A binder for this site on bacterial 2-amino-3-ketobutyrate coenzyme A ligase had to cover an extended, largely nonpolar surface while accommodating the charged and hydroxyl groups scattered through it. The site ran along one face of a helix and continued onto neighbouring strands and loops.

Target sequence: MAANLASVDILEESEELVTRLRENGDFLKKELSAIGFNTGNSETPITPVIIGEAQDAKTFSAKLFENGVFATAIVFPTVPRGTARIRCMVSAAHSKNDLSLAVERFAKVGREMGIIS

Starting minibinder, 87 residues: SLREEIVARYRELFHRGKRVLDEAAAKLEEPALFDDVEEGYDIFYALFATFISGIKGPLSEEFVKRFYELADQLEAILEKIERRLAQ

Predicted complex (target, then binder):
Amino acid sequence: MAANLASVDILEESEELVTRLRENGDFLKKELSAIGFNTGNSETPITPVIIGEAQDAKTFSAKLFENGVFATAIVFPTVPRGTARIRCMVSAAHSKNDLSLAVERFAKVGREMGIIS
Amino acid sequence: SLREEIVARYRELFHRGKRVLDEAAAKLEEPALFDDVEEGYDIFYALFATFISGIKGPLSEEFVKRFYELADQLEAILEKIERRLAQ
Repeated sequence: MAANLASVDILEESEELVTRLRENGDFLKKELSAIGFNTGNSETPITPVIIGEAQDAKTFSAKLFENGVFATAIVFPTVPRGTARIRCMVSAAHSKNDLSLAVERFAKVGREMGIIS
Repeated sequence: SLREEIVARYRELFHRGKRVLDEAAAKLEEPALFDDVEEGYDIFYALFATFISGIKGPLSEEFVKRFYELADQLEAILEKIERRLAQ
């Protein structure tokens, strides 16, 4: 009985955590796609945002940093030329407001650089 | 029992994984840490999926082997991340 109760507790905690991580990742991907970014289909908390040119990805990453959003540029030779991307990370601790602010900063920088309309 | 051992190992890694990965993700200070955190979450999700699919019924050999493989992998990446966080 006690061992079964302990198993139920950890399963419930695990499901809650995984659900929040999945929800946060899905929200970020959906919102970034909706404003014109090319996102991947990853199911992890990490969302790629395809930029294309290596210098554009590096510049985008730097501008995000200036706006309080840390997201790493991944370029050749780590990925094929012409597929440079931004790697975006979510955590279970992120609120919907945190994610919405991040999306707004992506939109600002993306429009400034002409990556999205 | 083996079931109790697996549940205990999973509980420890679940709580440690959550703490270490969330702390590392919140810092976001260097590209190498990003790669480790991404790998850590991949293994964490795989361990979760393996655990929930195999823990409720009879413990198959395949489940036990896969569970401990993923648990060892998760522990290793968490140790690597903890070392980076300490720097």

The target's helix presented Ile10, Leu11, Leu17 and Val18, and the adjoining patch included Phe70, Arg87 and Met89. The binder met these with its first two helices and the loop between them. Each round modified the working design, meaning the best variant up to that point. All structures, gains, losses and neutral effects were computational estimates, not measurements.

## Round 1: E29N

E29N removed the charge from Glu29, a binder loop residue that only grazed the target's Phe70. Adding it was predicted to make binding about the same, so the starting sequence remained the working design. Asn29 had equally marginal contact with Phe70.

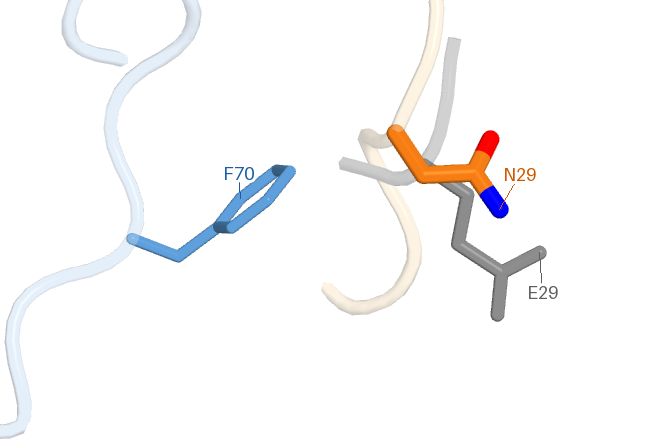
E29N near target Phe70, with the old binder laid onto the new pose (old side chain gray, new one orange, target residues blue). Dashes in these pictures mark polar contacts in a single prediction; the description keeps to bonds found in a majority of the models.

## Round 2: F14W+D35Y

Binder Phe14, in helix 1, lay against the target's Ile10, Glu13, Ser14 and Leu17, while Asp35, in helix 2, formed a salt bridge with target Arg87. Computed affinity following F14W+D35Y turned out lower, and the pair was dropped. The variant could not be placed reliably on the target. An oversized indole or the lost charge could have been responsible, but neither was tested alone.

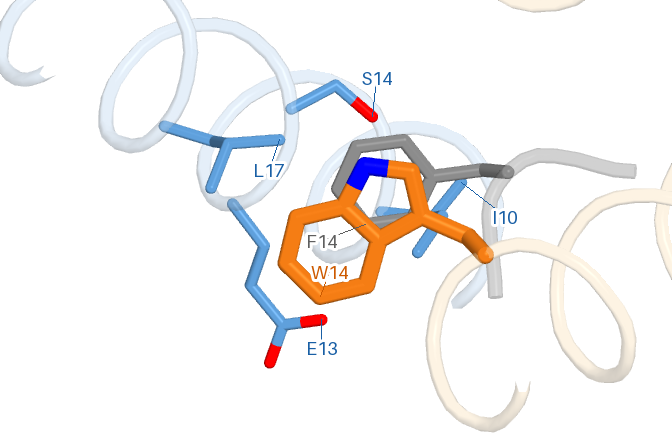
F14W with target Ile10, Glu13, Ser14 and Leu17.

## Round 3: Y41F

Y41F took the hydroxyl from Tyr41 in helix 2, whose ring rested on the target's Pro45 and Met89. Seemingly, the variant's modelled affinity was about that of the working design, and tyrosine stayed. Phe41 kept both contacts, and binder Phe34 gained one with target Ile46. The hydroxyl probably contributed little.

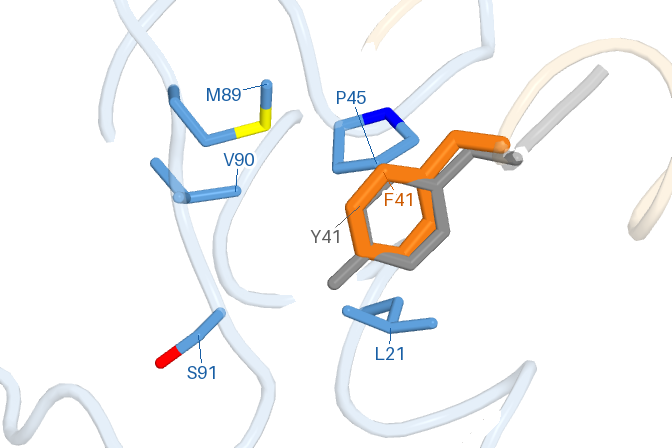
Y41F among target Leu21, Pro45, Met89, Val90 and Ser91.

## Round 4: D42S

Asp42, in helix 2, just brushed the target's Thr44. The predicted affinity conferred by D42S roughly equalled that of the working design, so it was not kept. Ser42 made no lasting target contact, as might be expected of a peripheral position.

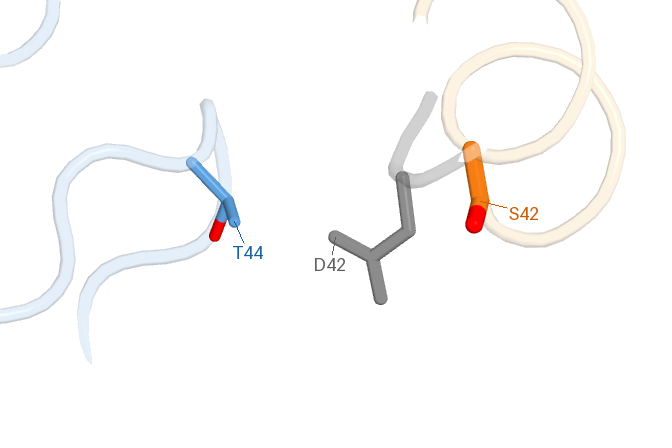
D42S beside target Thr44.

## Round 5: F48E

F48E put a carboxylate in place of Phe48, a helix 2 ring that covered the target's Ser14, Glu15 and Val18. It was likely a large setback for predicted binding and was rejected. No dependable bound structure emerged. Glutamate would plausibly both leave Val18 uncovered and repel Glu15.

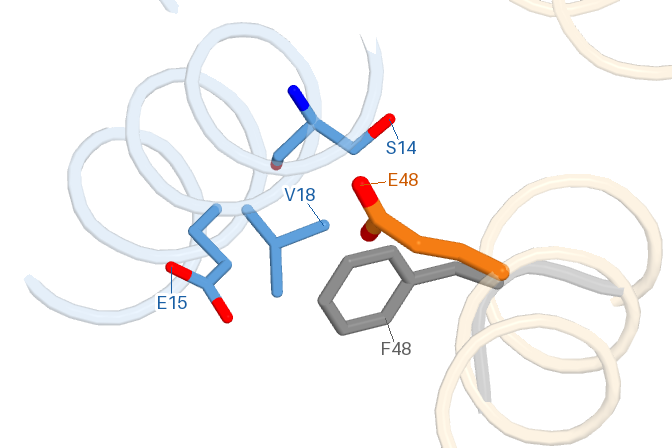
F48E with target Ser14, Glu15 and Val18, the variant laid onto the earlier design's pose.

## Round 6: A25V

A25V enlarged Ala25, a helix 1 residue with no consistent target contact. Predicted affinity was classed as improved, and the substitution entered the working design. Val25 reached the target's Met89 and Ser91, although binder Tyr45 lost contact with target Val18. The two extra methyl groups apparently filled space that alanine had left open.

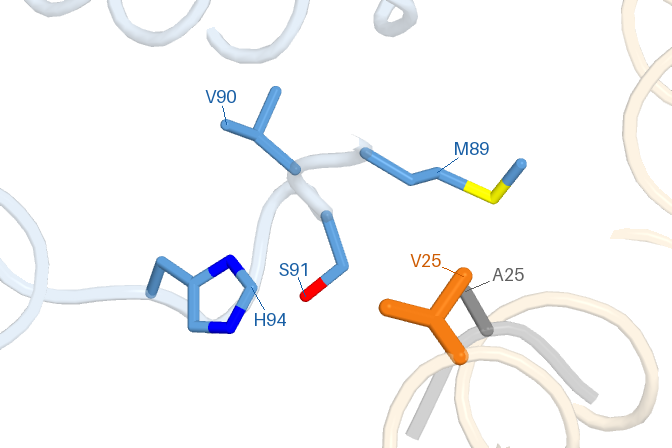
A25V facing target Met89, Val90, Ser91 and His94.

## Round 7: F44L

Phe44, in helix 2, sat against the target's Leu17. Adding F44L was expected to make binding far weaker, and phenylalanine was retained. The variant had no trustworthy pose, so its contacts were unknown. Since leucine is also nonpolar, the position probably depended on the ring's size or flat shape.

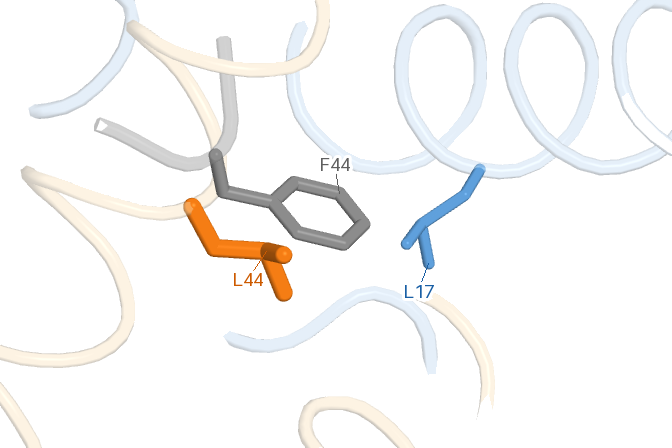
F44L next to target Leu17.

## Round 8: F51E

Phe51, further along helix 2, packed against the target's Ile10 and Leu11. Modelled affinity following F51E turned out lower, and the substitution was discarded. Glu51 held no steady contact, and binder Tyr10 lost its packing on target Ile10 and Ser14, along with its hydrogen bond to the latter. Binder Ala49 and Lys56 newly met target Val18 and Leu11, respectively, but this apparently could not offset removing a ring from two aliphatic side chains.

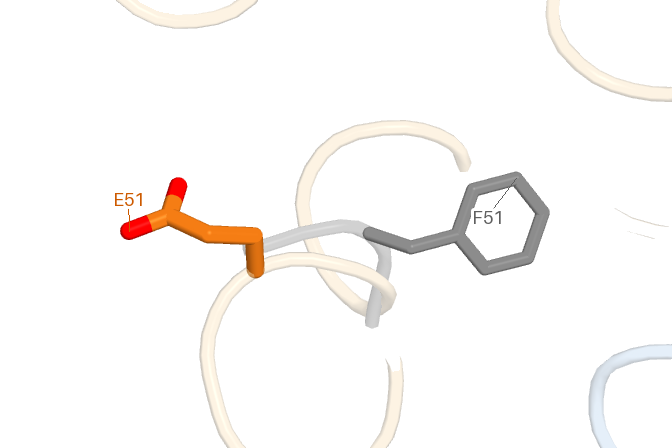
F51E, with the old binder laid onto the new pose and no target residue near enough to draw.

## Round 9: E29N

E29N was applied again, now alongside Val25, with the loop's Glu29 still only skimming target Phe70. The variant's predicted affinity seemed far higher than that of the working design, and it was carried forward.

Asn29 itself still scarcely touched Phe70. Elsewhere, binder Asp22, Pro31 and Tyr45 gained contacts with target Ala93, Thr72 and Val18, respectively, while Tyr45 left target Thr44. The loop change may have let the helices settle differently. Given the neutral result in round 1, any such benefit appeared to depend on Val25.

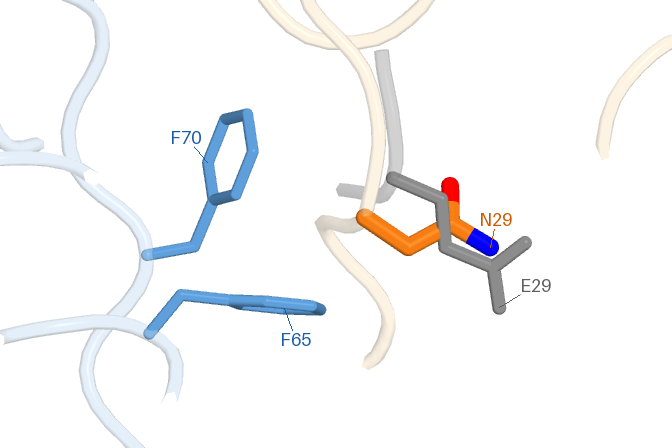
E29N near target Phe65 and Phe70.

## Round 10: E30S+Y45L

Glu30, in the binder's loop, lightly touched target Phe70, and Tyr45, in helix 2, lay on target Val18 and Pro45. The computed affinity conferred by E30S+Y45L exceeded that of the working design, and both substitutions were adopted. Ser30 remained at the fringe of Phe70, and Leu45 kept only the Val18 contact. The contacts did not explain the gain, and neither substitution could be credited alone.

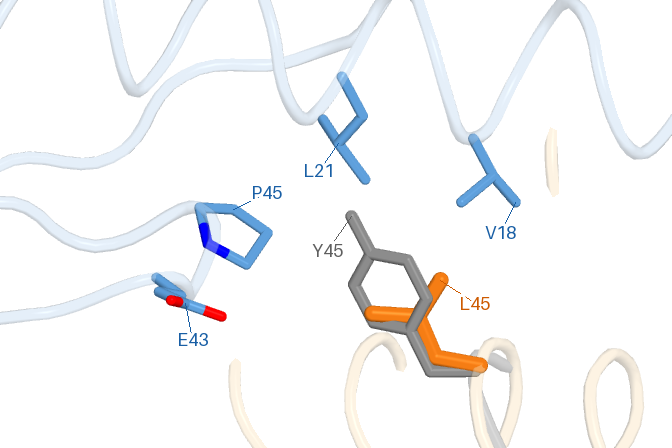
Y45L with target Val18, Leu21, Glu43 and Pro45.

## Round 11: V25F

V25F placed a ring in helix 1 where Val25 met the target's Met89 and Ser91. It was predicted to be a large setback, so valine stayed. Phe25 touched those residues plus Val90 and His94, and binder Asp35 gained a salt bridge to target Arg87. However, binder Asp22 lost target Ala93, and binder Phe34 lost target Ile46 and Cys88. The bulky ring probably made its own contacts at the expense of the surrounding fit.

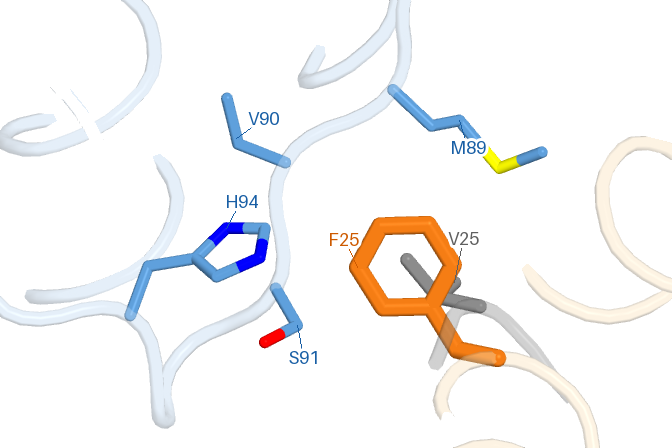
V25F facing target Met89, Val90, Ser91 and His94.

## Round 12: F48I

F48I put a branched aliphatic side chain in helix 2 where Phe48 spanned target Ser14, Glu15 and Val18. Modelled affinity was classed as essentially unaltered, and Phe48 remained. Ile48 touched only Val18, and binder Tyr10, Phe34 and Leu45 lost packing on target Ser14, Cys88 and Val18, respectively. Taken with round 5, this suggested that nonpolar character mattered more here than aromaticity.

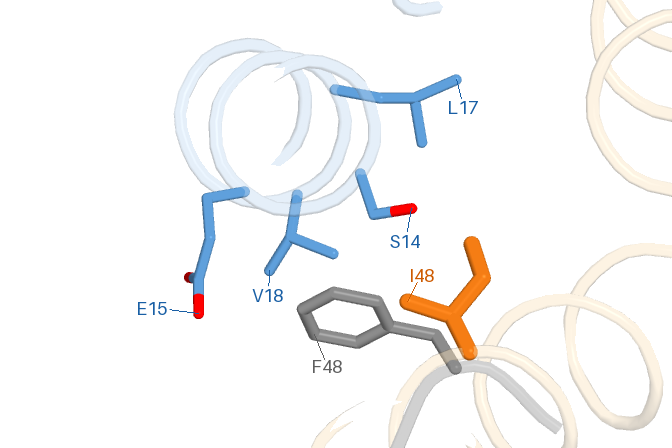
F48I with target Ser14, Glu15, Leu17 and Val18.

## Round 13: S30R+L45V

The loop's Ser30 hardly reached target Phe70, while Leu45, in helix 2, rested on target Val18. Adding S30R+L45V was predicted to make binding much weaker, and the pair was rejected. Arg30 stayed marginal, Val45 had no stable target contact, and binder Phe34 lost target Cys88. Valine may have been too short, and it is less suited to helices than leucine, but a cost from arginine could not be excluded.

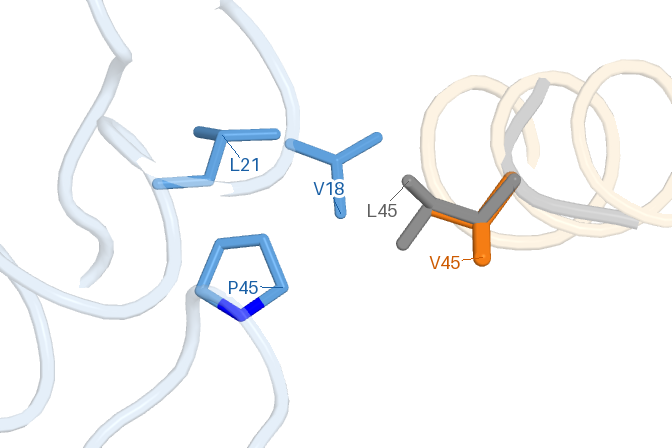
L45V with target Val18, Leu21 and Pro45.

## Round 14: K18I

Lys18, in helix 1, leaned on the target's Leu17. Predicted affinity following K18I turned out lower, and lysine was kept. Ile18 still met Leu17, binder Asp35 gained a salt bridge to target Arg87, and binder Ile55 reached target Leu11. These contacts did not account for the decline. Lysine's flexible chain and charged tip may simply have suited the position better.

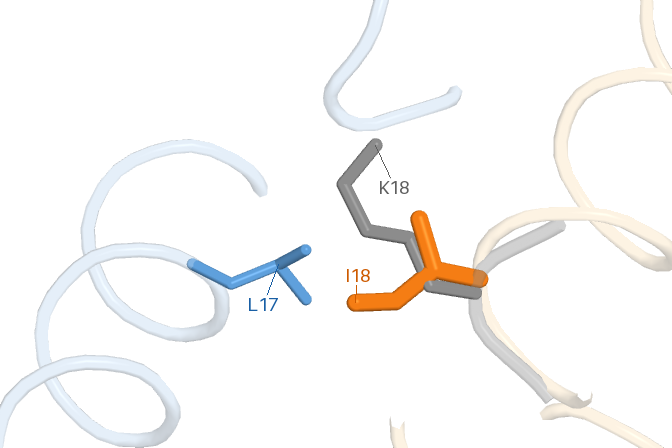
K18I beside target Leu17.

## Round 15: R11E

R11E reversed the charge of Arg11 in helix 1, which hydrogen-bonded to the backbone of target Ala6 and lay against Ile10. Seemingly, the variant's computed affinity was close to that of the working design, which stayed as it was. Glu11 kept the Ile10 contact without the hydrogen bond, and binder Phe34 lost target Cys88. That bond was probably dispensable.

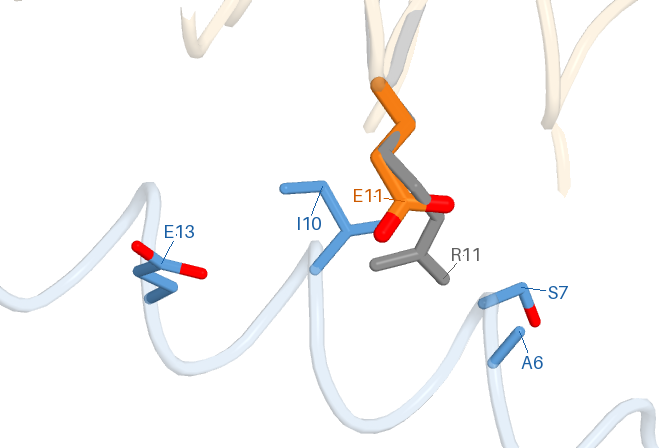
R11E with target Ala6, Ser7, Ile10 and Glu13.

## Round 16: S30H

S30H introduced an imidazole into the loop, where Ser30 made glancing contact with target Phe70. The predicted affinity it conferred about matched that of the working design, and serine stayed. His30 engaged Phe70 no more closely, and binder Phe34 again lost target Cys88. The larger side chain apparently found nothing useful to reach.

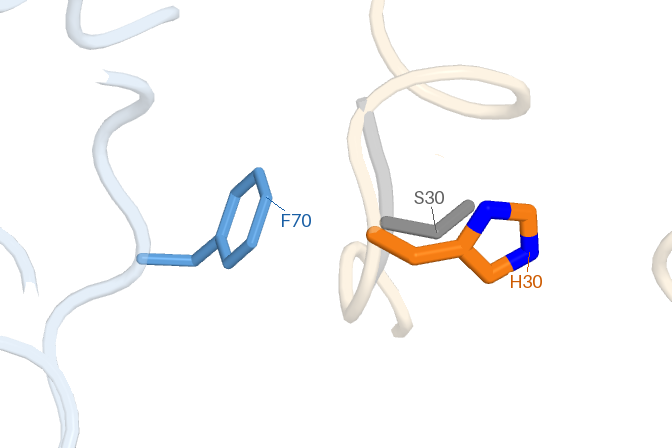
S30H near target Phe70.

## Round 17: N29S+P31D

Asn29, in the loop, bordered target Phe70, and Pro31, at the start of helix 2, sat on target Thr72. N29S+P31D was likely a wash for predicted binding and was not adopted. Ser29 grazed Phe70, Asp31 only brushed Phe70 and Thr72, and binder Lys18 came near the like-charged target Arg20. Neither asparagine nor proline appeared essential, though opposing effects could have cancelled.

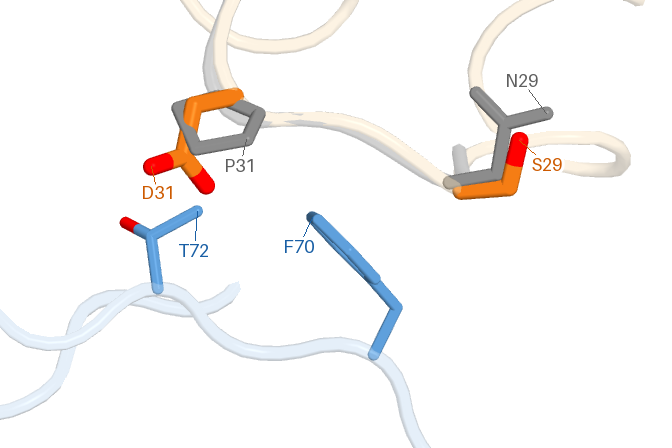
N29S+P31D with target Phe70 and Thr72.

## The resulting design

The best variant was that of round 10, carrying A25V+E29N+E30S+Y45L. It was predicted to bind far better than the starting design, with a confidently modelled interface.

Final sequence: SLREEIVARYRELFHRGKRVLDEAVAKLNSPALFDDVEEGYDIFLALFATFISGIKGPLSEEFVKRFYELADQLEAILEKIERRLAQ

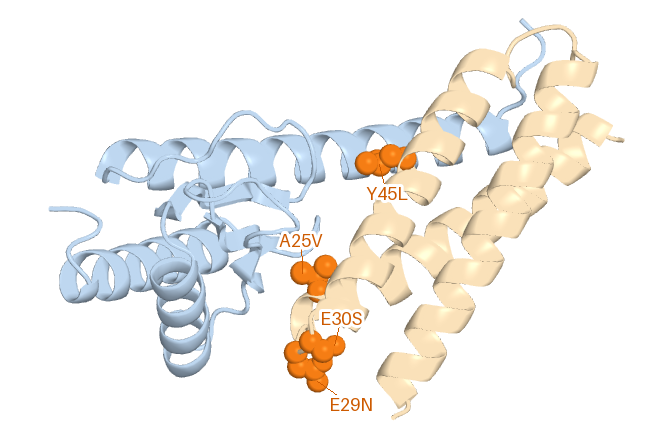
The whole final complex, with the target pale blue, the binder pale orange and side chains that differ from the start as orange spheres.

Along the target's helix, the predictions favored nonpolar cover: binder Phe44 on target Leu17, Phe51 on Ile10 and Leu11, and phenylalanine or isoleucine at binder position 48 over Val18. Binder Lys18 was preferred to isoleucine. Binder Phe14 and Leu45 also lined this helix, although their evidence came only from paired substitutions.

Across the target's strands and loops, the predictions favored valine at binder position 25, where alanine seemed too small and phenylalanine too large, and accepted either tyrosine or phenylalanine at 41. Binder Phe34 packed broadly here and Glu38 paired with target Arg87, but neither was varied. The best loop had uncharged polar residues at 29 and 30, with Asn29 helping only once Val25 was present.

The binder changes to avoid were glutamate at 48 or 51, leucine at 44, excess bulk at 25, and the pairs F14W+D35Y and S30R+L45V. Overall, the predictions favored side chains that fitted their surroundings over those that merely touched more of the target.